An antibody Fv against a Spirochaetota thioredoxin-family protein

The starting design is an antibody Fv modelled against a Spirochaetota protein of the thiol-disulfide isomerase and thioredoxin family, where it sits on two helices and the C-terminal tail. Nothing here was measured: every structure and outcome comes from a structure prediction model.

Target: MKPVQSYNEITQLIQQNEAVLFYCSAPSCGVCKSLKPKVIELVQSHFPNLPMYYVDIDAIPEARGQLSVYSVPAVLVYFKGKELIREARNFGIMELGAKIDRYYSMIFESAV

Starting design: VH: QVQLQESGPGLVAPSQSLSITCTVSGFSHGIPGINWVRQPPGKGLEWLGMIGLFGDTDYNSALKSRLSISKDNSKSQVFLKMNSLHTDDTARYYCARQFRGSMGYWGQGTTLTVSS VL: DIVLTQSPASLSASVGETVTITCRASGNIDGWLAWYQQKQGKSPQLLVYYANKLADGVPSRFSGSGSGTQYSLKINSLQPEDFGSYYCQHGDLDGYTFGGGTKLEIK

Computed backbone of the complex, before any changes:
Amino acid sequence: MKPVQSYNEITQLIQQNEAVLFYCSAPSCGVCKSLKPKVIELVQSHFPNLPMYYVDIDAIPEARGQLSVYSVPAVLVYFKGKELIREARNFGIMELGAKIDRYYSMIFESAV
Amino acid sequence: QVQLQESGPGLVAPSQSLSITCTVSGFSHGIPGINWVRQPPGKGLEWLGMIGLFGDTDYNSALKSRLSISKDNSKSQVFLKMNSLHTDDTARYYCARQFRGSMGYWGQGTTLTVSS
Amino acid sequence: DIVLTQSPASLSASVGETVTITCRASGNIDGWLAWYQQKQGKSPQLLVYYANKLADGVPSRFSGSGSGTQYSLKINSLQPEDFGSYYCQHGDLDGYTFGGGTKLEIK
């Protein structure tokens, strides 16, 4: 999962990709560390056309405010430039997968 | 490659319940999104509902109270259940794989006749 | 709740002609429209997805177009195997719906 360096990079990735996932975290978040590999596995197994990026909201304060991310972990998924999925703190991987699948399968072919 | 085959009871009396099975092959990581569609004799196509990769369901709002879709990944099967059958439910029933907001792969269909 | 209206309901044409079938949506569907062919006694087959993308194995004489609420399927130089019924379909997060169909018959 590649880190982003700025909020401007986040806006560029949203414009440049048909779909993109941002995993928002902070270094002190233990739950974020345990959940991150599960999100990676979900996307790698089922959503190969969905690029993933890591957002450290402590390192990028503009991203925290502009994205309104006040709790971590948070997952933001954009499709065709629009934020269509937002999960924070208490979300299940299977629920996240189901929400992603509904939008992803409209744009891409799902992996088999 | 993806293959789909429907199987069902053929003939059912009114007020009874229906169960139709879609057997799916060509998958390695669970059954992908499957739609159910029916076609009465000489008429058009009607979407009934779907079940997603992760087991989420959605239904035609006009039929929702009578429909249930489920699946068993270990058996590679998707099930359509419909209660309180009417003669108007006589149709050919298809399962079809979701593909880019559409239905790219269809089974051959199975006919249900609802008659006394 | 999107409603799709196909026209015409039926159409007669000769081999070699070019025909156009239309599908009107009751609201903006942003190109989320597919076209299917169904030959007598057979399952539907996908022709076009996302308004204008040809499905694998579909001859290039088929084309889809449109935006907003108005969509068309064009068949150039009709072949004998093209006769049958055609359906448009829309899908979104609220579900899927089909148009009423267009029957294409040999003149």
């Amino acid at each position: 999962m590649k880190p982003v360096q700025s909020y401007n990079e986040i806006t560029q990735l949203i414009q440049q990709n048909e779909a993109v996932l941002f995993y928002c975290s902070a270094p002190s978040c233990g739950v974020c560390k345990s959940l991150k590999p599960k999100v990676i596995e979900l996307v790698q197994s089922h959503f190969p056309n969905l690029p993933m990026y890591y957002v450290d909201i402590d390192a990028i304060p503009e991203a925290r405010g502009q994205l309104s991310v006040y709790s971590v972990p948070a997952v933001l998924v954009y499709f065709k430039g629009k934020e269509l999925i937002r999960e924070a703190r208490n979300f299940g991987i299977m629920e996240l997968g189901a929400k992603i699948d509904r939008y992803y399968s409209m744009i891409f072919e799902s992996a088999v | 490659q993806v293959q789909l085959q429907e199987s069902g009871p053929g003939l059912v009396a009114p007020s009874q319940s229906l169960s139709i099975t879609c057997t799916v092959s060509g998958f390695s990581h669970g059954i992908p999104g499957i739609n159910w569609v029916r076609q009465p004799p000489g008429k058009g196509l009607e979407w009934l509902g779907m079940i997603g990769l992760f087991g989420d369901t959605d239904y035609n709002s006009a039929l929702k109270s009578r429909l249930s879709i489920s699946k068993d990944n270990s058996k590679s099967q998707v099930f359509l259940k419909m209660n309180s059958l009417h003669t108007d439910d006589t149709a050919r029933y298809y399962c079809a794989r979701q593909f880019r907001g559409s239905m790219g792969y269809w089974g051959q269909g199975t006919t249900l006749t609802v008659s006394s | 709740d999107i409603v799709l209206t196909q026209s015409p309901a039926s159409l007669s044409a000769s081999v070699g002609e070019t025909v156009t079938i239309t599908c009107r949506a009751s609201g903006n569907i942003d190109g989320w429209l597919a076209w299917y062919q169904q030959k007598q006694g057979k399952s539907p087959q996908l022709l076009v997805y996302y308004a204008n993308k040809l499905a694998d194995g579909v001859p290039s004489r088929f084309s889809g177009s449109g935006s907003g609420t108005q969509y068309s399927l064009k068949i150039n130089s009709l072949q004998p195997e093209d006769f049958g019924s055609y359906y448009c379909q829309h899908g979104d997060l609220d579900g899927y719906t089909f148009g009423g169909g267009t029957k294409l018959e040999i003149k």

HC and LC mark the binder's heavy and light chains, each numbered sequentially. In CDR-H2, HC F54 lies against target L42, H46, F47, M94, G97, A98 and D101, HC L53 touches target H46, and HC D58 pairs with target R102. CDR-H3 follows the target from S105 to S110, and CDR-H1 reaches target V112. LC W32 covers target M106 and I107, while LC L93 meets target R102 and Y103.

Problem 1. How does HC R97I in CDR-H3, combined with LC W32F in CDR-L1, compare with the starting design?

Solution. Predicted affinity is lower. HC R97 had a salt bridge to target E109 and a hydrogen bond to the target S110 backbone, neither possible for isoleucine. Phenylalanine offers target M106 and I107 a smaller ring than tryptophan. The mutant has no reliable pose, and either mutation could be responsible.

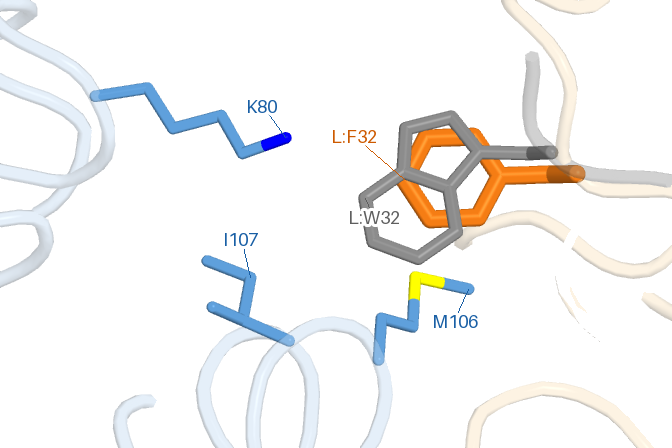
LC W32F near target K80, M106 and I107, with the old side chain gray, the new one orange and target residues blue. Here and below, any dashes link polar atoms that lie close in one sampled model; some don't hold up in repeat predictions, and the text doesn't count them.

Problem 2. What does HC R100K in CDR-H3 do?

Solution. It scores above the start and becomes the current lead. Lysine keeps the backbone hydrogen bond with target S105 and the packing on F108, gives up a hydrogen bond to the I107 backbone, and adds contact with E109. The slimmer cation may fit better along the acidic tail.

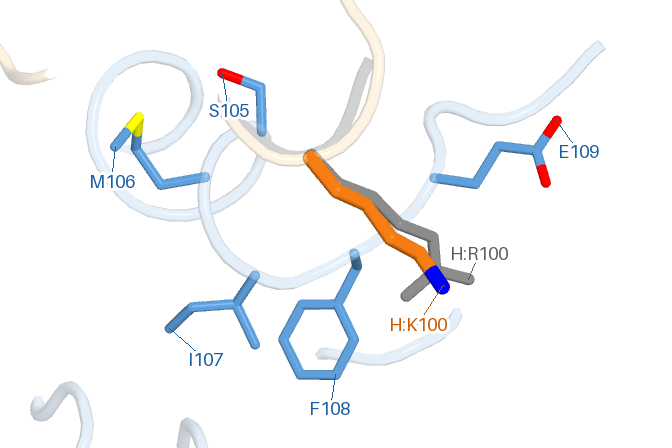
HC R100K beside target S105 through E109.

Problem 3. What follows from HC L53G in CDR-H2?

Solution. Predicted affinity is far lower. Leucine rested on target H46, and with glycine the model cannot place the binder with confidence. Removing the side chain probably costs both packing and loop rigidity.

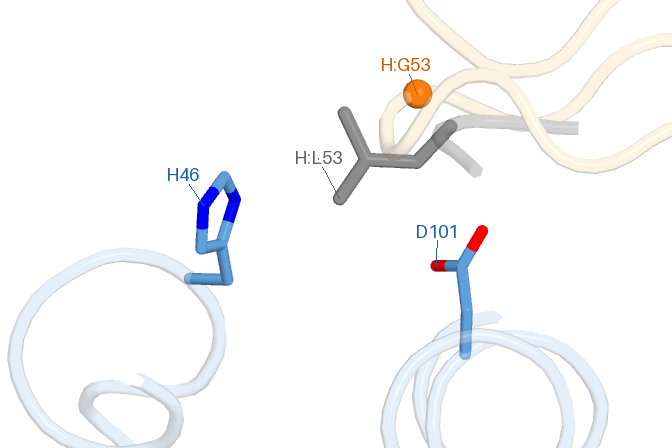
HC L53G with target H46 and D101.

Problem 4. How does HC F54L, also in CDR-H2, fare?

Solution. This mutant scores far below the current lead and has no dependable pose. Phenylalanine spanned the largely nonpolar patch around target L42, F47, M94 and A98. Leucine is also hydrophobic, so the size and flat shape of the ring seem to matter.

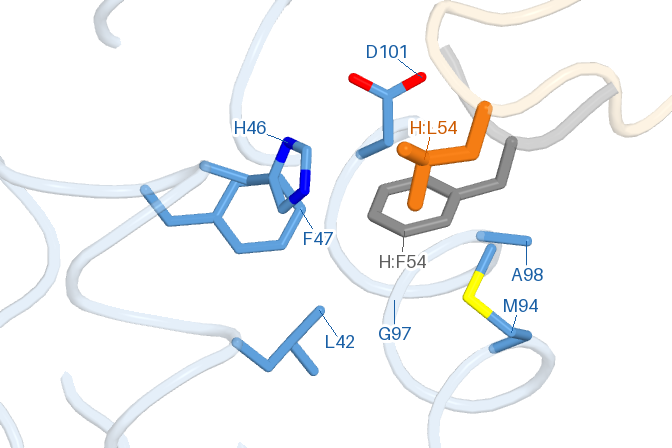
HC F54L among target L42, H46, F47, M94, G97, A98 and D101.

Problem 5. What is the effect of HC D58Q/F99K, in CDR-H2 and CDR-H3?

Solution. The pair gives lower predicted affinity. Neutral glutamine loses the salt bridge to target R102 and only grazes it. Lysine packs on target E109, as phenylalanine did, and adds a salt bridge there. The trade is unfavorable, though the two contributions cannot be separated.

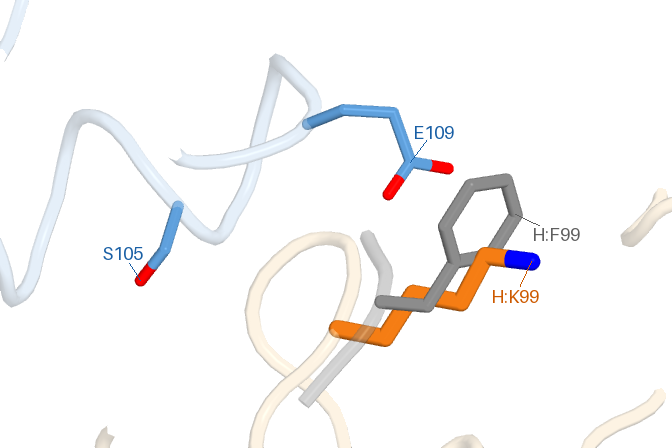
HC F99K with target S105 and E109.

Problem 6. Where does LC W32D in CDR-L1 rank?

Solution. It scores below the current lead. Aspartate exchanges packing on target M106 for a salt bridge to target K80. LC Y50 picks up contact with M106, but HC D56 loses its salt bridge to target R102. An exposed ion pair is probably a poor substitute for a large ring covering methionine.

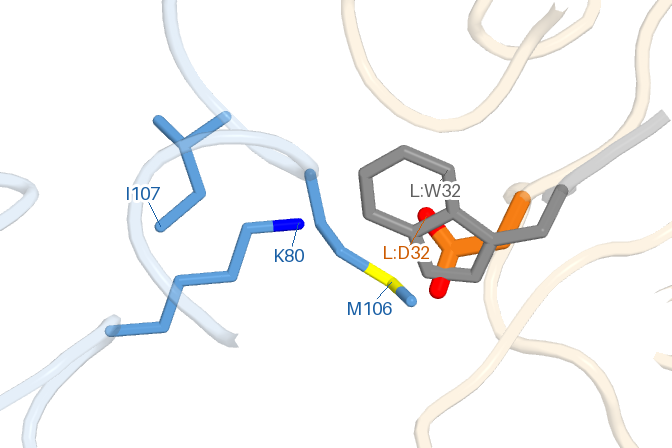
LC W32D near target K80, M106 and I107.

Problem 7. What happens with HC D56E/Y105M, in CDR-H2 and CDR-H3?

Solution. Predicted affinity is about the same, so the current lead stays. The longer glutamate packs on target A98, D101 and R102, but lacks aspartate's salt bridge to R102 and remains near the like-charged D101. HC Y105 only brushed target E109, and methionine makes no lasting contact. Gains and losses may cancel.

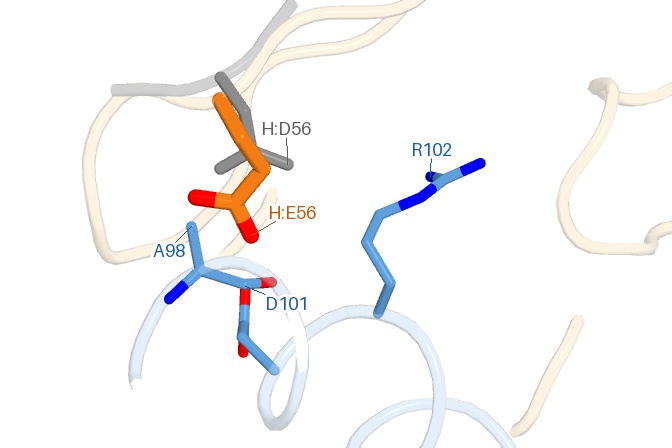
HC D56E beside target A98, D101 and R102.

Problem 8. How does HC G52E in CDR-H2 change the prediction?

Solution. Predicted affinity is much lower, and no trustworthy pose emerges. Glycine lay at the edge of contact with target D101. Glutamate would bring another negative charge to a spot near both that residue and HC D56, so repulsion is a plausible cause.

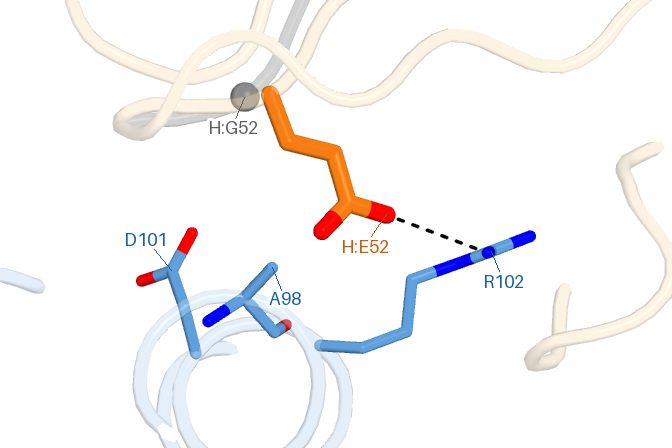
HC G52E near target A98, D101 and R102.

Problem 9. What comes of HC S28L in CDR-H1?

Solution. It scores level with the current lead and is not kept. Serine hydrogen-bonded to the backbone of target V112. Leucine does so through its own backbone and packs on the valine, while HC H29 loses its bond to that residue. The target's terminus seems to accept either arrangement.

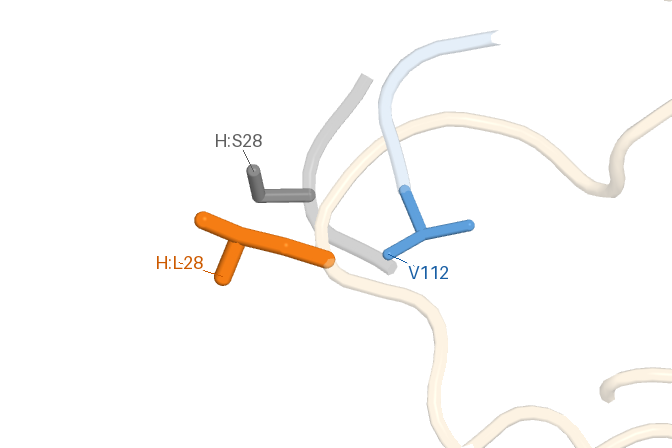
HC S28L next to target V112.

Problem 10. How does HC R97K in CDR-H3 compare?

Solution. Predicted affinity is essentially unchanged, and arginine stays. Lysine loses both the salt bridge to target E109 and the hydrogen bond to the S110 backbone, retaining only a glancing contact with V112. Those bonds apparently contribute little, perhaps because the tail is exposed and flexible.

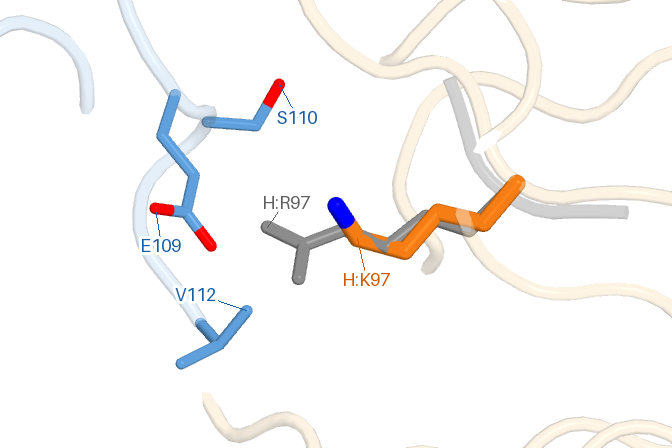
HC R97K with target E109, S110 and V112.

Problem 11. What does HC F99R in CDR-H3 do?

Solution. The mutant scores below the current lead. Arginine keeps the packing on target E109 and adds a salt bridge, but the pose shifts. LC D30 gains a salt bridge to target K82, while HC S28 and H29 lose their bonds to target V112 and HC L53 leaves target H46. Together with the earlier lysine mutant, this suggests that pairing with E109 does not repay the loss of the ring.

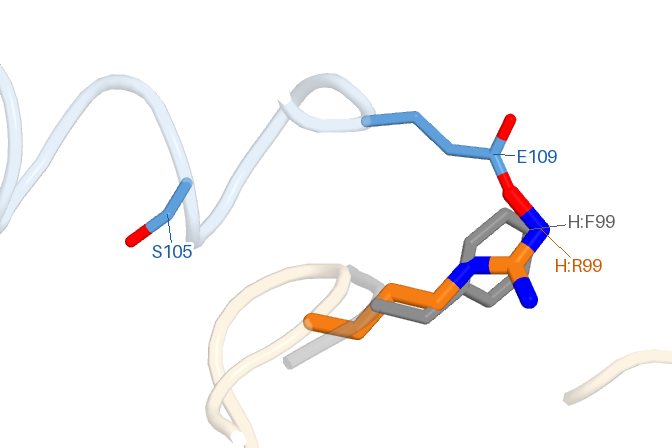
HC F99R with target S105 and E109.

Problem 12. What is the result of LC G95S in CDR-L3?

Solution. Predicted affinity is higher, making this the current lead. Neither glycine nor serine holds a contact with the target, so the gain has no direct explanation, though serine may steady the loop. Elsewhere, HC L53 now packs on target D101, HC D56 is no longer close to that like charge, and HC H29 loses its bond to target V112.

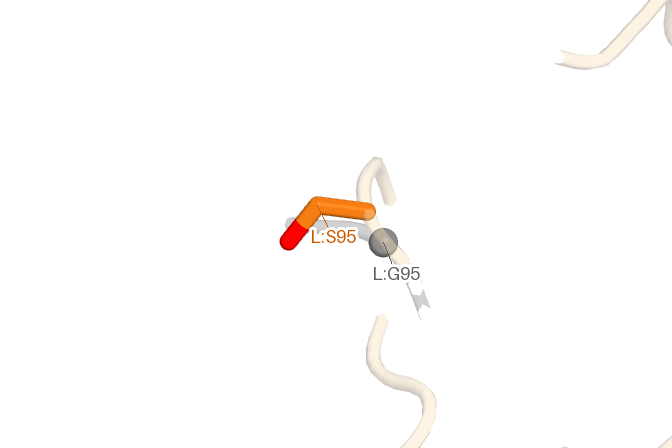
LC G95S, with no target residue near enough to be drawn.

Problem 13. How does HC S28W/R97S, in CDR-H1 and CDR-H3, fare?

Solution. It scores about even with the current lead and is set aside. Tryptophan packs and makes a backbone hydrogen bond at target A111, replacing serine's bond to V112. The new serine at HC 97 abandons target E109 and S110, and HC Q98 loses its bond to target S105. Again the tail seems tolerant, although one mutation could be offsetting the other.

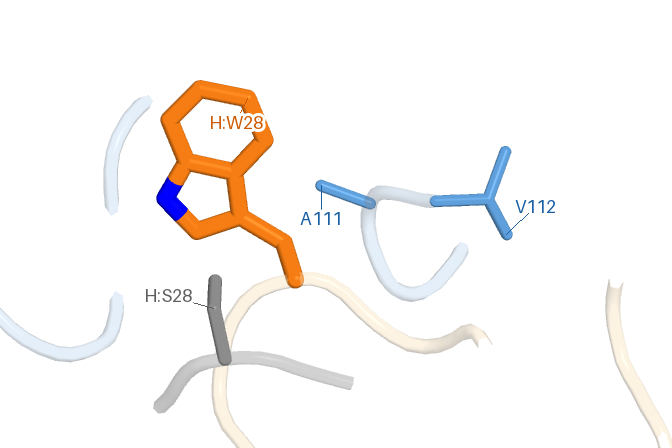
HC S28W near target A111 and V112, with the old binder laid onto the new pose.

Problem 14. What follows from LC L93I in CDR-L3?

Solution. This mutant scores above the current lead and replaces it. Like leucine, isoleucine packs on target R102 and Y103 and hydrogen-bonds to R102 through its backbone. Elsewhere, the HC L53 backbone gains a bond to target D101, and HC Q98 loses its bond to target S105. These contacts do not clearly account for the gain.

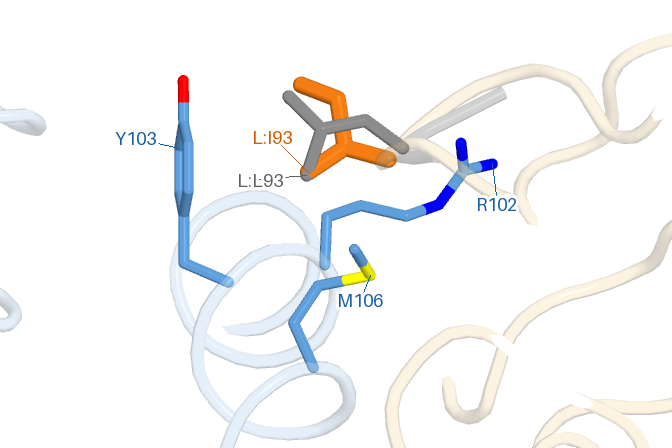
LC L93I beside target R102, Y103 and M106.

Problem 15. What happens when HC G52R in CDR-H2 is combined with the reversion LC I93L?

Solution. Predicted affinity is higher, and both mutations pass into the current lead. Arginine packs on target R102 despite their like charges, and LC 93 keeps its contacts. HC H29 now reaches target S45 and H46, and HC Q98 regains target S105. This design outranks the lead from Problem 12 and differs from it only by HC G52R, which points to the arginine. Arginines can stack, and the acids nearby may offset their repulsion.

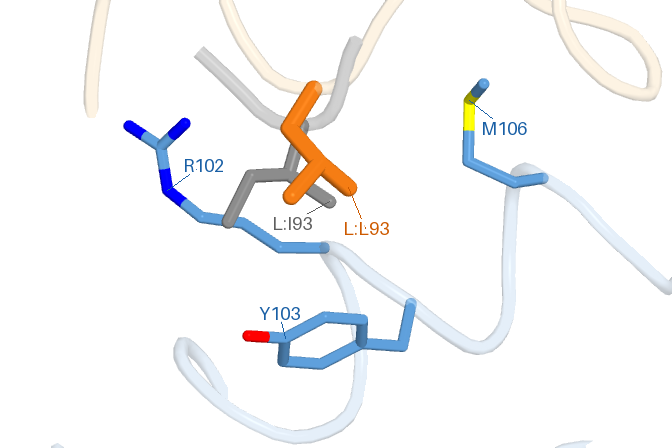
LC I93L beside target R102, Y103 and M106.

Problem 16. Where does HC S28E/R52G, in CDR-H1 and CDR-H2, rank?

Solution. It scores far below the current lead. Glutamate only skims target V112, where serine had a hydrogen bond, and glycine gives up the packing on target R102. The contacts HC H29 and Q98 gained with the arginine also disappear. This fits a useful role for HC R52, but the glutamate may share the cost, possibly by approaching the target's terminal carboxylate.

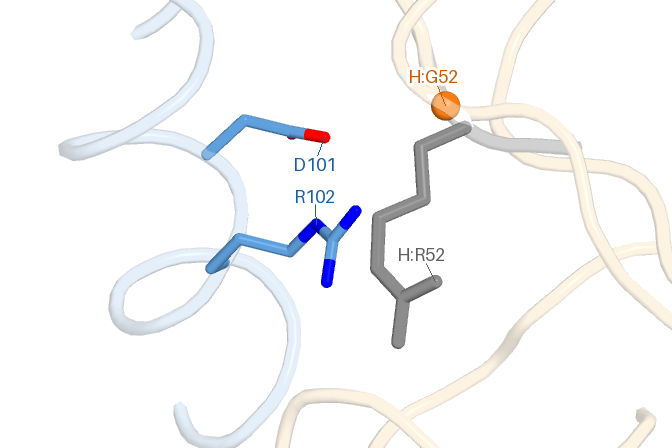
HC R52G with target D101 and R102.

Problem 17. What is the effect of HC R52Y in CDR-H2 with LC D94E in CDR-L3?

Solution. Predicted affinity is lower, so neither is kept. Tyrosine packs on target D101 and R102, while LC 94 loses its faint contact with R102. The HC L53 and F54 backbones gain bonds to target D101, but LC Y50 loses its bond to the target M106 backbone. A ring evidently fits at HC 52, and the missing positive charge may matter, though the two mutations are not separated.

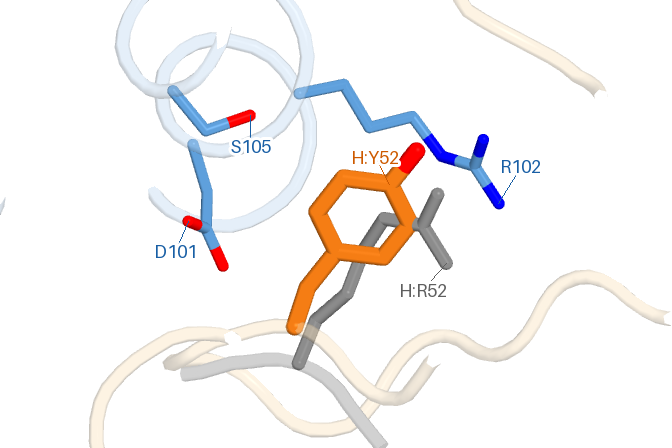
HC R52Y with target D101, R102 and S105.

The best design overall is the mutant from Problem 15, which carries HC G52R/R100K and LC G95S. It scores far above the start, and its interface is modelled with confidence.

Final design: VH: QVQLQESGPGLVAPSQSLSITCTVSGFSHGIPGINWVRQPPGKGLEWLGMIRLFGDTDYNSALKSRLSISKDNSKSQVFLKMNSLHTDDTARYYCARQFKGSMGYWGQGTTLTVSS VL: DIVLTQSPASLSASVGETVTITCRASGNIDGWLAWYQQKQGKSPQLLVYYANKLADGVPSRFSGSGSGTQYSLKINSLQPEDFGSYYCQHGDLDSYTFGGGTKLEIK

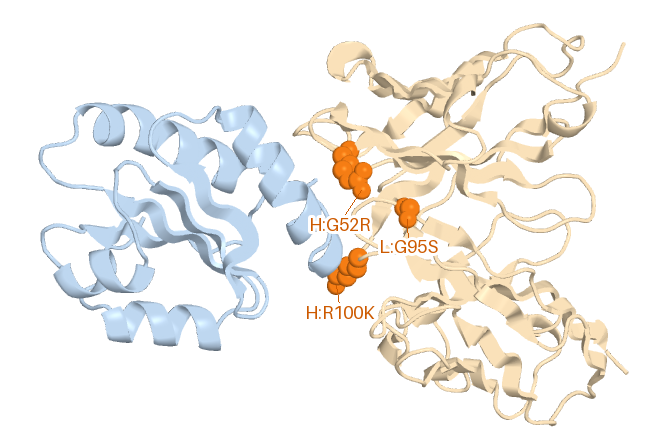
The whole final complex, with the target pale blue, the binder pale orange and side chains that differ from the start as orange spheres.

The predictions favor a hydrophobic anchor on the target's helices: phenylalanine at HC 54 over the patch around target L42, F47 and M94, with leucine at HC 53 against target H46. Around target R102, they favor arginine at HC 52 and a branched aliphatic residue at LC 93, with the aspartates at HC 56 and 58 supplying salt bridges in the best design. Tryptophan at LC 32 suits target M106, phenylalanine at HC 99 suits target E109, and lysine at HC 100 is preferred as its backbone pairs with target S105. Serine at LC 95 appears to help indirectly, while HC 28 and 97, facing the target's tail, tolerate some variety.

The predictions argue against shrinking HC 53 or 54, placing an acid at HC 52 beside target D101, and trading the rings at LC 32 or HC 99 for charged side chains, even when a new salt bridge forms.